# Recognition of a DUF559 domain by a minibinder

A protein surface that mixes hydrocarbon with charge poses a double problem: a partner must cover the nonpolar groups while compensating any polar groups it strips of water. The site studied here, on a DUF559 domain-containing protein from Bacillota, was such a surface, with a β-strand and neighboring helices presenting aromatic rings among acidic and basic side chains. All structures and effects on binding came from computation, so they are plausible estimates rather than measurements.

Target sequence: MKTYYQNHKDKENLAYAREMRRHMTPEESKLWFGFLKRYPIRFVRQKRIAGYIADFYCAKGKLIIEVDGIHHYTPKQREYDEKRSKVLMDWGYAVFRIDNDWIKNNFYEVCKYIDEMVMERTGIDIRKL

Starting binder, 63 residues: MRRSRRSRLFALRPIRLPNGRTGYDLTFRSRSRRDGRRRGFSRIRILMHPSPAFIRRILRLFR

Structure prediction before any mutation:
Amino acid sequence: MKTYYQNHKDKENLAYAREMRRHMTPEESKLWFGFLKRYPIRFVRQKRIAGYIADFYCAKGKLIIEVDGIHHYTPKQREYDEKRSKVLMDWGYAVFRIDNDWIKNNFYEVCKYIDEMVMERTGIDIRKL
Amino acid sequence: MRRSRRSRLFALRPIRLPNGRTGYDLTFRSRSRRDGRRRGFSRIRILMHPSPAFIRRILRLFR
Repeated sequence: MKTYYQNHKDKENLAYAREMRRHMTPEESKLWFGFLKRYPIRFVRQKRIAGYIADFYCAKGKLIIEVDGIHHYTPKQREYDEKRSKVLMDWGYAVFRIDNDWIKNNFYEVCKYIDEMVMERTGIDIRKL
Repeated sequence: MRRSRRSRLFALRPIRLPNGRTGYDLTFRSRSRRDGRRRGFSRIRILMHPSPAFIRRILRLFR
């Protein structure tokens, strides 16, 4: 039988996964359908990695892109984010966090930034393909 | 117009990553698009240790 803590953690993770699968934010949807879905190097969305769910993931570069929404800067949320980042980094993933508002207001700049992330992680400049 | 307005870099701060390497926290002012409201600050966090060349190319995006 699972402990109270384990049961609570399992329910929280499941609810989060269901929410992500059913509802992308407008900015996440814009980034996926407007750019990443057709990117020359494969990205997937909502990838499960080490017990966490990555917003967008490129396996070739071990590259994770996270879209940050409006944050309530609670100590608990900061602790979760720090633990998550450490686990992902220990496994060799590069994590890039981008504010939701940058996607909303300066989408072309975000796309150019992603090209640079991919170049850094894979050595491939998609602008030269 | 030949040029679009660009976001303006406010700060580039090194951050210590849990693995002891250096990542970066960039704060910048994005432009207003439609409603004339003043821009707030936007942020990106680079949670890996990037090459100097990557940093130079990123800084070029903000001019």

In each round, one or more swaps were made in the best binder so far, called the working design, and the variant was compared with it.

Round 1. P50Y replaced a binder loop proline that only grazed the target's Glu120. The swap was expected to reduce affinity greatly, and the variant could not be placed on the target with confidence. So slight a contact hardly explained this; the rigid proline may have been shaping its loop.

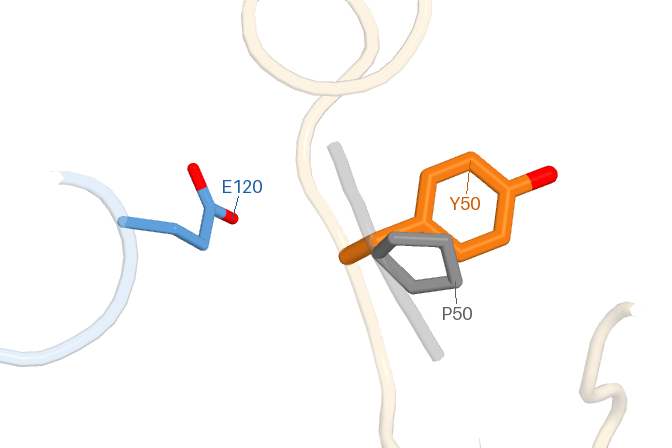
P50Y near Glu120, with the old side chain in gray, the new one in orange and target residues in blue. The close-ups each come from a single predicted structure, whose polar contacts are dashed; a bond that most other predictions lack is treated as absent in the text.

Round 2. R43H/I44M/I58N/F62Y altered a strand and the binder's C-terminal end. Arg43 had made backbone hydrogen bonds to the target's Asp99, while Ile44 had touched Ile98, Trp102 and Tyr113, Ile58 had touched Tyr113 and Glu116, and Phe62 had touched Trp102. The predicted effect was strongly negative. The binder shifted; His43 kept the backbone bonds and Met44 reached more target residues, but Asn58 and Tyr62 lost regular contact. Making those two positions more polar was a possible cause.

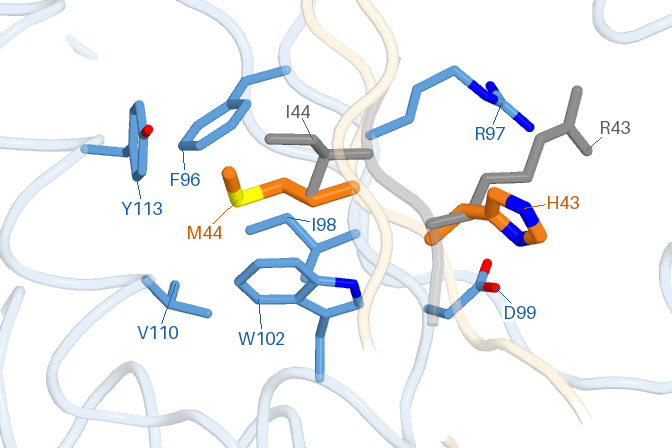
I44M and R43H beside target Phe96, Asp99, Trp102 and Tyr113.

Round 3. S7P removed a binder loop serine that had hydrogen-bonded to the target's Asn106 and Glu109. The calculation disfavored it. Proline lay against the target's Trp102 and Asn106, but it has neither a hydroxyl nor a backbone NH, and its packing probably did not repay the lost bonds.

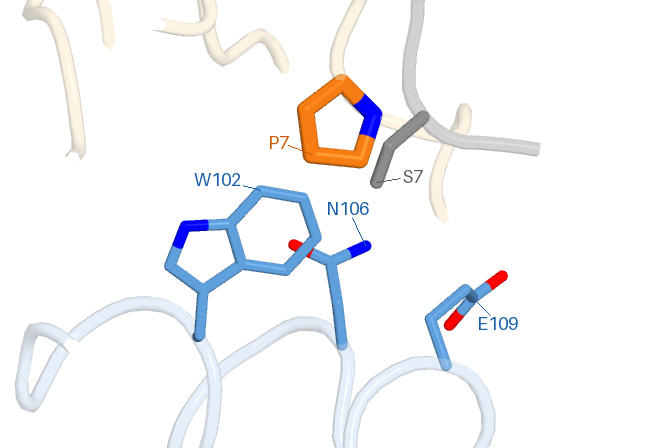
S7P with target Trp102, Asn106 and Glu109.

Round 4. L17A shortened a leucine in the binder's first strand that had rested on the target's Met89. Predicted affinity fell sharply. Alanine still touched Met89, though the binder's neighboring Pro18 no longer did. A methyl group presumably covered too little of this nonpolar spot.

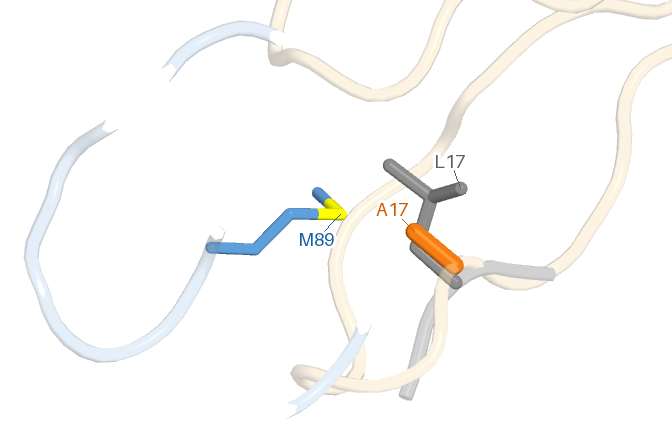
L17A and the target's Met89.

Round 5. F28L/R43Q/L47I/F54V changed four interface residues. On the target, Phe28 had touched Trp102, Arg43 had bonded to Asp99, Leu47 had met Val95 and Arg97, and Phe54 had covered Phe96, Glu116 and Glu120. The set was heavily disfavored by the calculation. Gln43 and Ile47 kept their backbone bonds, but the target partners of Leu28 and Ile47 became Tyr113 and Met89, respectively, and Val54 reached only Glu120. Losing two aromatic rings may have thinned the packing.

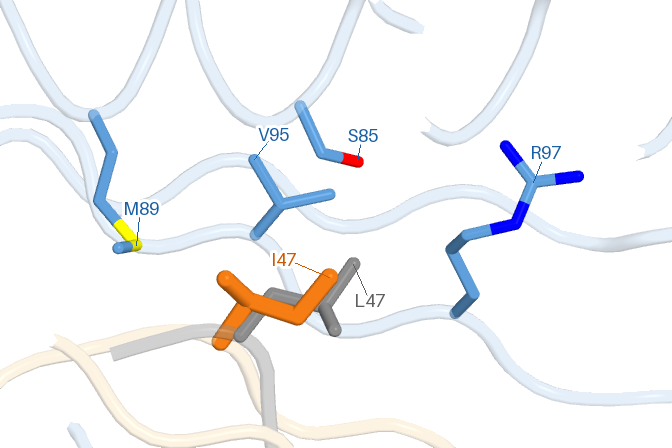
L47I with target Ser85, Met89, Val95 and Arg97.

Round 6. I58V took one carbon from a binder helix residue lying against the target's Tyr113 and Glu116. This was expected to enhance affinity, and the variant became the working design. Valine kept the Tyr113 contact and added none, so the contacts did not explain the gain. The smaller side chain may have let the helix settle more comfortably.

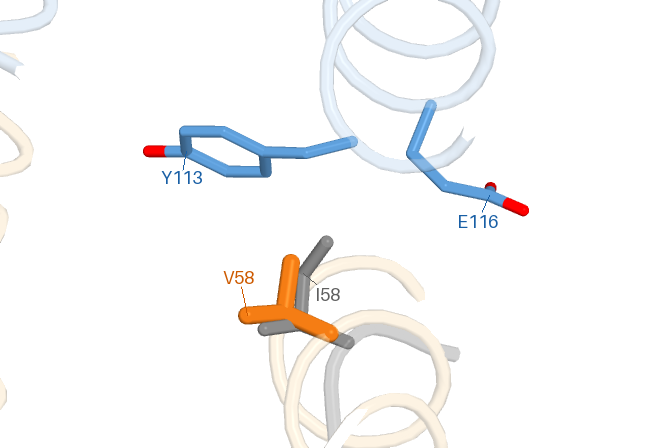
I58V beside target Tyr113 and Glu116.

Round 7. N19S/S30R/I44L/L61I began with two largely idle binder residues: Asn19 had no lasting partner, and Ser30 only brushed the region around the target's Trp102. Ile44 had touched the target's Ile98, Trp102 and Tyr113, and Leu61 its Lys112 and Tyr113. The predicted effect was positive, and all four swaps joined I58V in the working design. With the binder repositioned, Ser19 hydrogen-bonded to the target's Asp90, and Arg30 lay on Trp102 and formed a salt bridge with Glu109. Leu44 exchanged Ile98 for Phe96, and Ile61 added Glu109. The new polar pairs plausibly offset the bonds lost by the binder's Ser7, although no single swap could be credited.

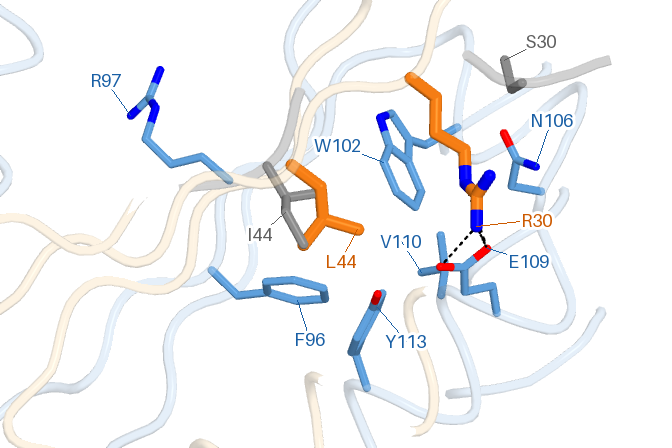
I44L and S30R with target Phe96, Trp102, Glu109 and Tyr113.

Round 8. S19Y/R30Y/V58R/I61E replaced the binder's partners for target Asp90 (Ser19) and for Trp102 and Glu109 (Arg30), along with both helix residues on Tyr113. A large reduction in affinity was predicted, and no reliable binding arrangement emerged. Likely reasons included the lost salt bridge and the placement of charges against an aromatic patch, with Glu61 near the target's own Glu109.

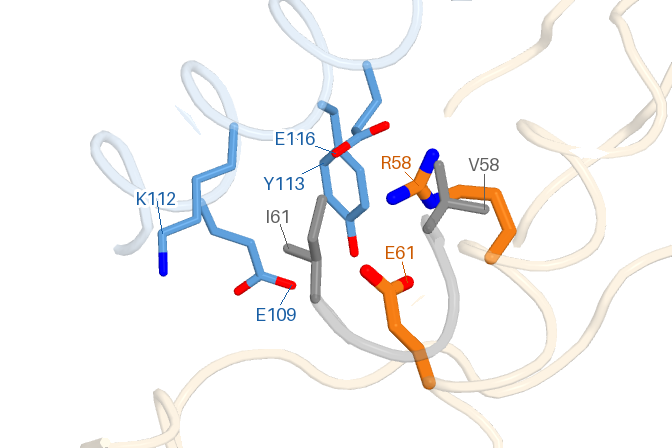
I61E and V58R, laid onto the earlier pose, near target Glu109, Lys112, Tyr113 and Glu116.

Round 9. R30S/M48D/H49R/V58T removed Arg30 from the target's Trp102 and Glu109, Met48 from Ala94 and Glu120, and Val58 from Tyr113 and Glu116; His49 had merely skimmed Glu120. The calculation disfavored the combination. In the shifted complex, Thr58 still met Tyr113, Ser30 and Arg49 made only glancing contact, and Asp48 disengaged. The missing salt bridge and a carboxylate placed near Glu120 could each have contributed.

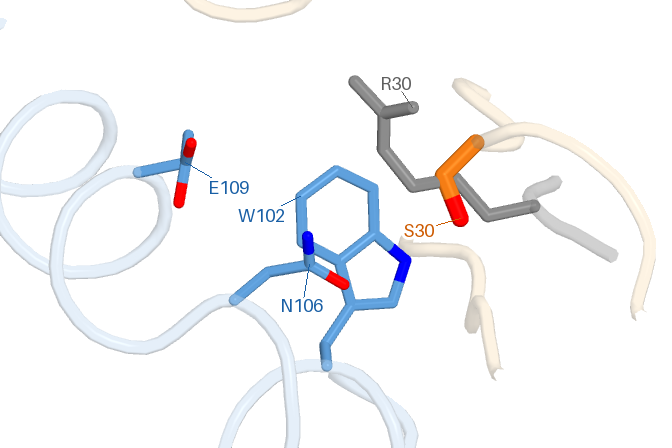
R30S with target Trp102, Asn106 and Glu109.

Round 10. R29A truncated a binder strand arginine that had scarcely reached the target's Trp102. Predicted affinity was essentially unchanged, and the swap was not kept. Alanine made no regular contact, suggesting that this position contributed little to recognition.

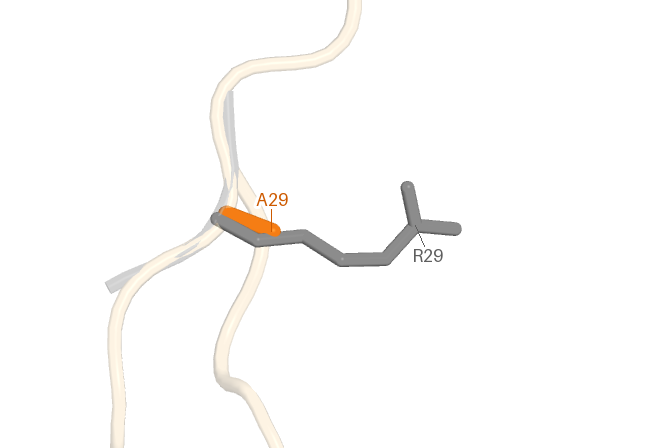
R29A, with no target residue close enough to be drawn.

Round 11. L17H put an imidazole in place of the binder leucine that now spanned the target's Lys86, Met89 and Asp90. The predicted effect was markedly negative. Histidine touched all three and hydrogen-bonded to the Lys86 backbone, but the binder moved and its Ser19 let go of Asp90. Together with round 4, this suggested a need for leucine's shape and nonpolar bulk.

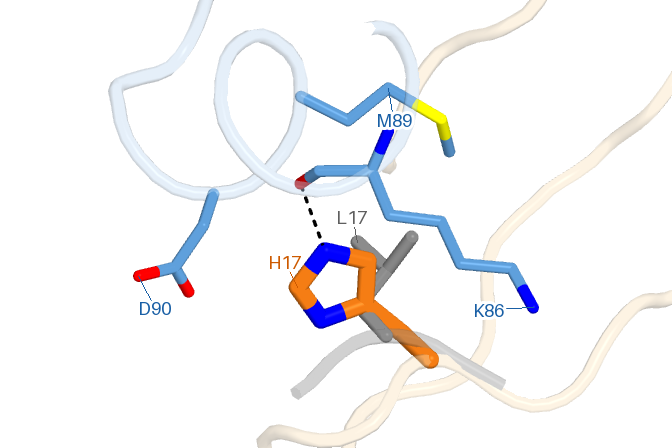
L17H against target Lys86, Met89 and Asp90.

Round 12. S42N/R45N/R57Y/F62L was largely a change of polar contacts. Ser42 had hydrogen-bonded to the target's Asp101 and Trp102, Arg45 had formed a salt bridge with Glu82, Arg57 had bridged to Glu116 and Glu120, and Phe62 had touched Trp102. The set was expected to reduce affinity substantially. Asn42 lost the hydrogen bonds, Asn45 kept its backbone pairing with the target's Arg97, Tyr57 hydrogen-bonded to Glu116, and Leu62 barely reached Tyr113. Neutral groups were probably poor substitutes for the arginines facing these glutamates.

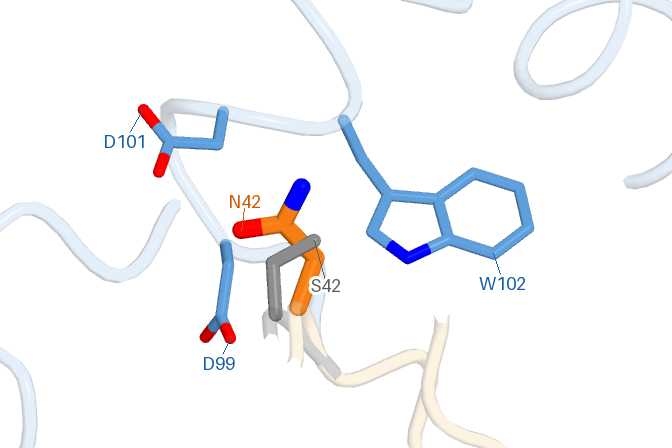
S42N with target Asp99, Asp101 and Trp102.

Round 13. L47V/M48H/S51Y/F62L altered Leu47, which had touched the target's Met89 and Arg97 and paired with the Val95 backbone, and Met48, which had touched Ala94 and Glu120. Ser51 had hydrogen-bonded to Glu120, and Phe62 had rested on Trp102. The calculation strongly disfavored the variant. The binder shifted, with Leu62 on Trp102 and Tyr113, but Val47 kept only Met89, His48 lost contact and Tyr51 no longer bonded to Glu120. This end of the strand appeared to have come loose.

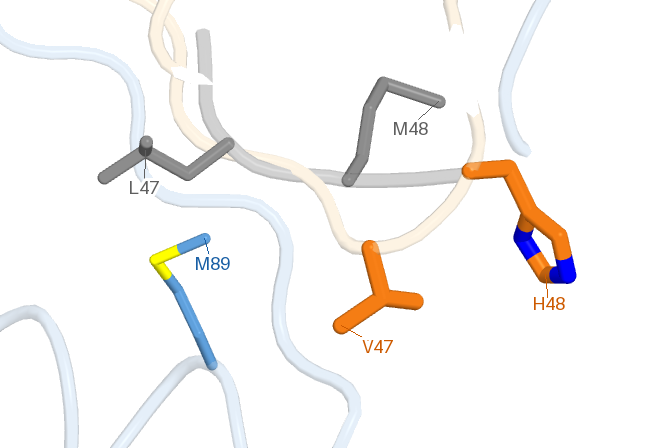
L47V and M48H near target Met89, with the old binder laid onto the new pose.

Round 14. L47G deleted the binder side chain lying on the target's Met89, Val95 and Arg97. The predicted effect was negative. The binder moved, and glycine only grazed Met89 and lost the backbone bond to Val95. Its flexibility and lack of a side chain probably both weakened the strand pairing.

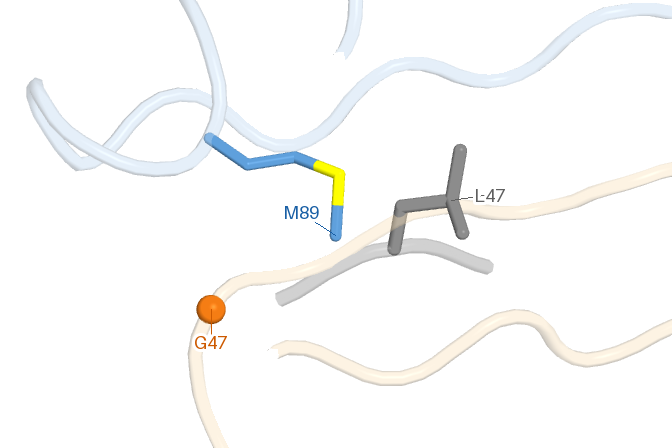
L47G near target Met89, with the old binder laid onto the new pose.

Round 15. L47Q offered an amide in place of the same leucine, among target Met89, Val95 and Arg97. The calculation was indifferent, and leucine was retained. Glutamine preserved the Val95 backbone bond and the Met89 contact while hydrogen-bonding to the target's Ser85. The position thus seemed to accept a polar tip on a side chain that still supported the strand.

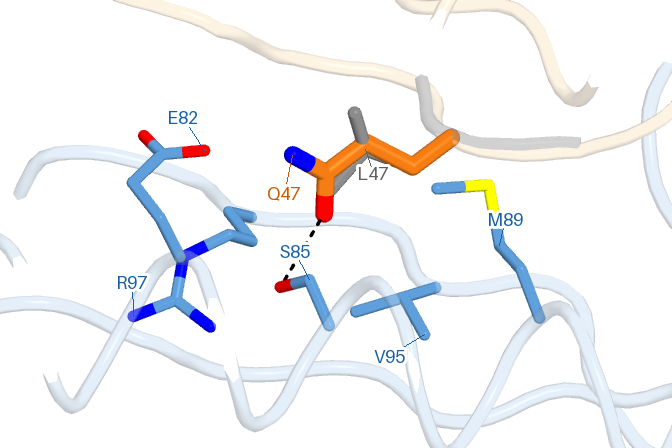
L47Q with target Ser85, Met89, Val95 and Arg97.

Round 16. L17Y/P18H/F28Y/R30S changed two binder patches. Leu17 had touched the target's Lys86, Met89 and Asp90, and Pro18 its Lys86; Phe28 had touched Trp102 and Tyr113, and Arg30 had engaged Trp102 and Glu109. Affinity was expected to drop considerably. His18 stayed on Lys86, but Tyr17 lost Asp90, Tyr28 lost Tyr113, and Ser30 made no salt bridge. Both patches were probably weakened.

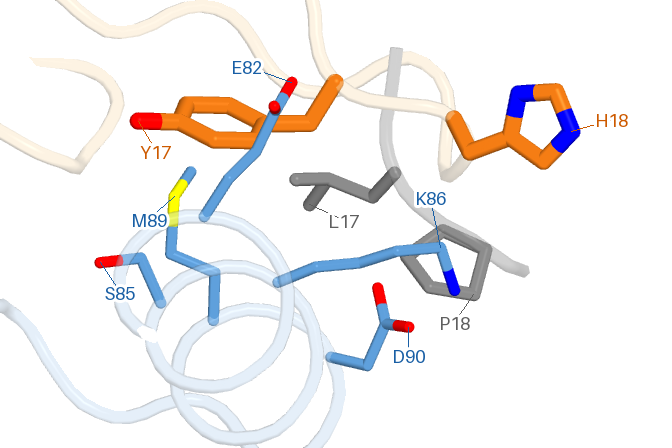
L17Y and P18H beside target Lys86, Met89 and Asp90.

Round 17. L17P/F28L/L44K/M48V replaced four nonpolar binder residues. On the target, Leu17 had covered Lys86, Met89 and Asp90, Phe28 and Leu44 had shared Trp102 and Tyr113, with Leu44 also on Phe96, and Met48 had met Ala94 and Glu120. The predicted effect was severely negative, and the calculation found no trustworthy complex. Proline in a strand and a lysine charge among aromatic rings were both plausible causes.

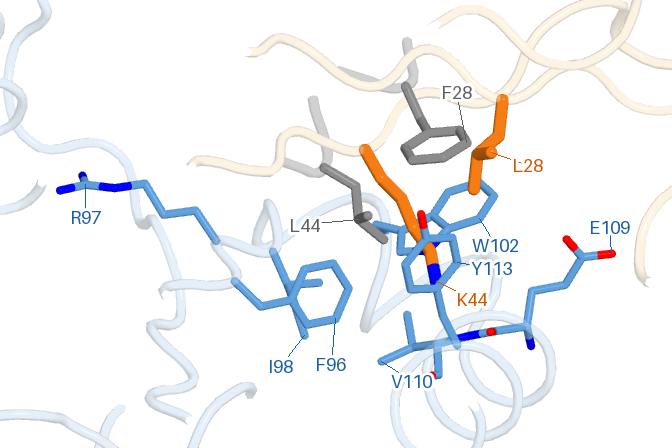
L44K and F28L with target Phe96, Trp102 and Tyr113.

Round 18. P18K/F28V/L47R/S51K added three positive charges and removed a ring. Pro18 had touched the target's Lys86, Phe28 had touched Trp102 and Tyr113, Leu47 had met Met89, Val95 and Arg97, and Ser51 had bonded to Glu120. The calculation disfavored the set by a wide margin. Arg47 gained a salt bridge to the target's Glu82 and a hydrogen bond to Ser85, and Lys18 bonded to Asp90 through a backbone group. However, Val28 lost Tyr113 and Lys51 lacked serine's side-chain bond. The new polar contacts apparently did not make up for such losses.

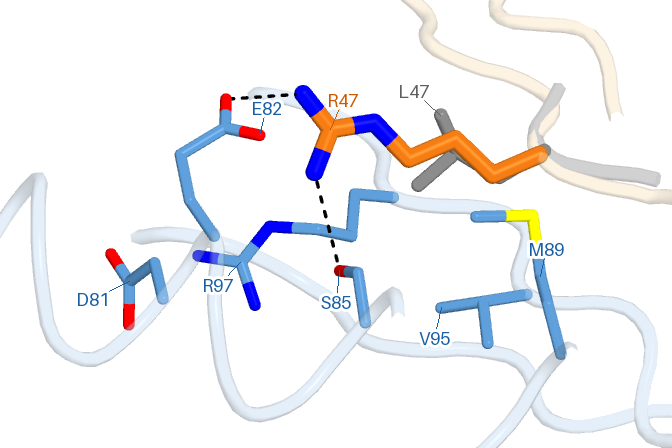
L47R with target Glu82, Ser85, Met89 and Val95.

The best design was therefore the one from round 7, carrying N19S/S30R/I44L/I58V/L61I. It was expected to bind more tightly than the starting binder, and its interface was predicted with confidence.

Final sequence: MRRSRRSRLFALRPIRLPSGRTGYDLTFRRRSRRDGRRRGFSRLRILMHPSPAFIRRVLRIFR

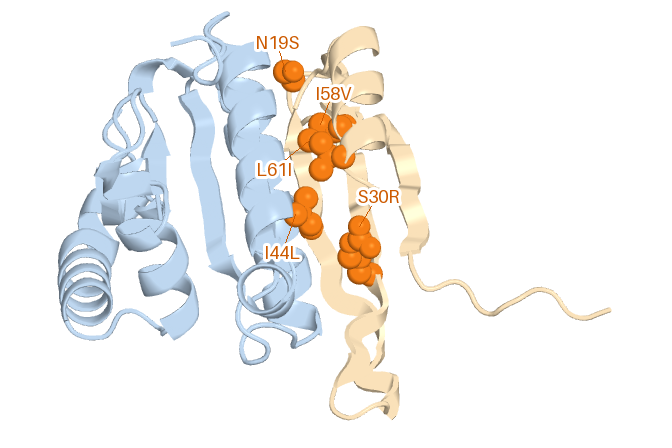
The final complex, with the target in pale blue, the binder in pale orange and the side chains that differ from the start as orange spheres.

For this target, the predictions favored a binder strand whose residues 43, 45 and 47 paired with the backbone of target Asp99, Arg97 and Val95, with leucine or glutamine at 47. Beside it, nonpolar binder residues covered the target's aromatic patch of Phe96, Trp102 and Tyr113: phenylalanines at 28 and 62, leucine at 44, valine at 58 and isoleucine at 61. Binder Leu17 covered a second spot around target Met89, and Phe54 lay along the target helix bearing Met117.

Around this core, the favored design met the target's carboxylates with arginines (30 to Glu109, 45 to Glu82, 57 to Glu116 and Glu120) and small serines (19 to Asp90, 42 to Asp101, 51 to Glu120). These preferences, like most of those at the aromatic patch, rested on grouped swaps and were less certain individually.

Single swaps argued against alanine or histidine at binder position 17, glycine at 47, tyrosine in place of Pro50 and, in the starting design, proline at 7. Grouped swaps suggested also avoiding charges on the aromatic patch, smaller replacements for the interface phenylalanines, and removal of the salt-bridging arginines.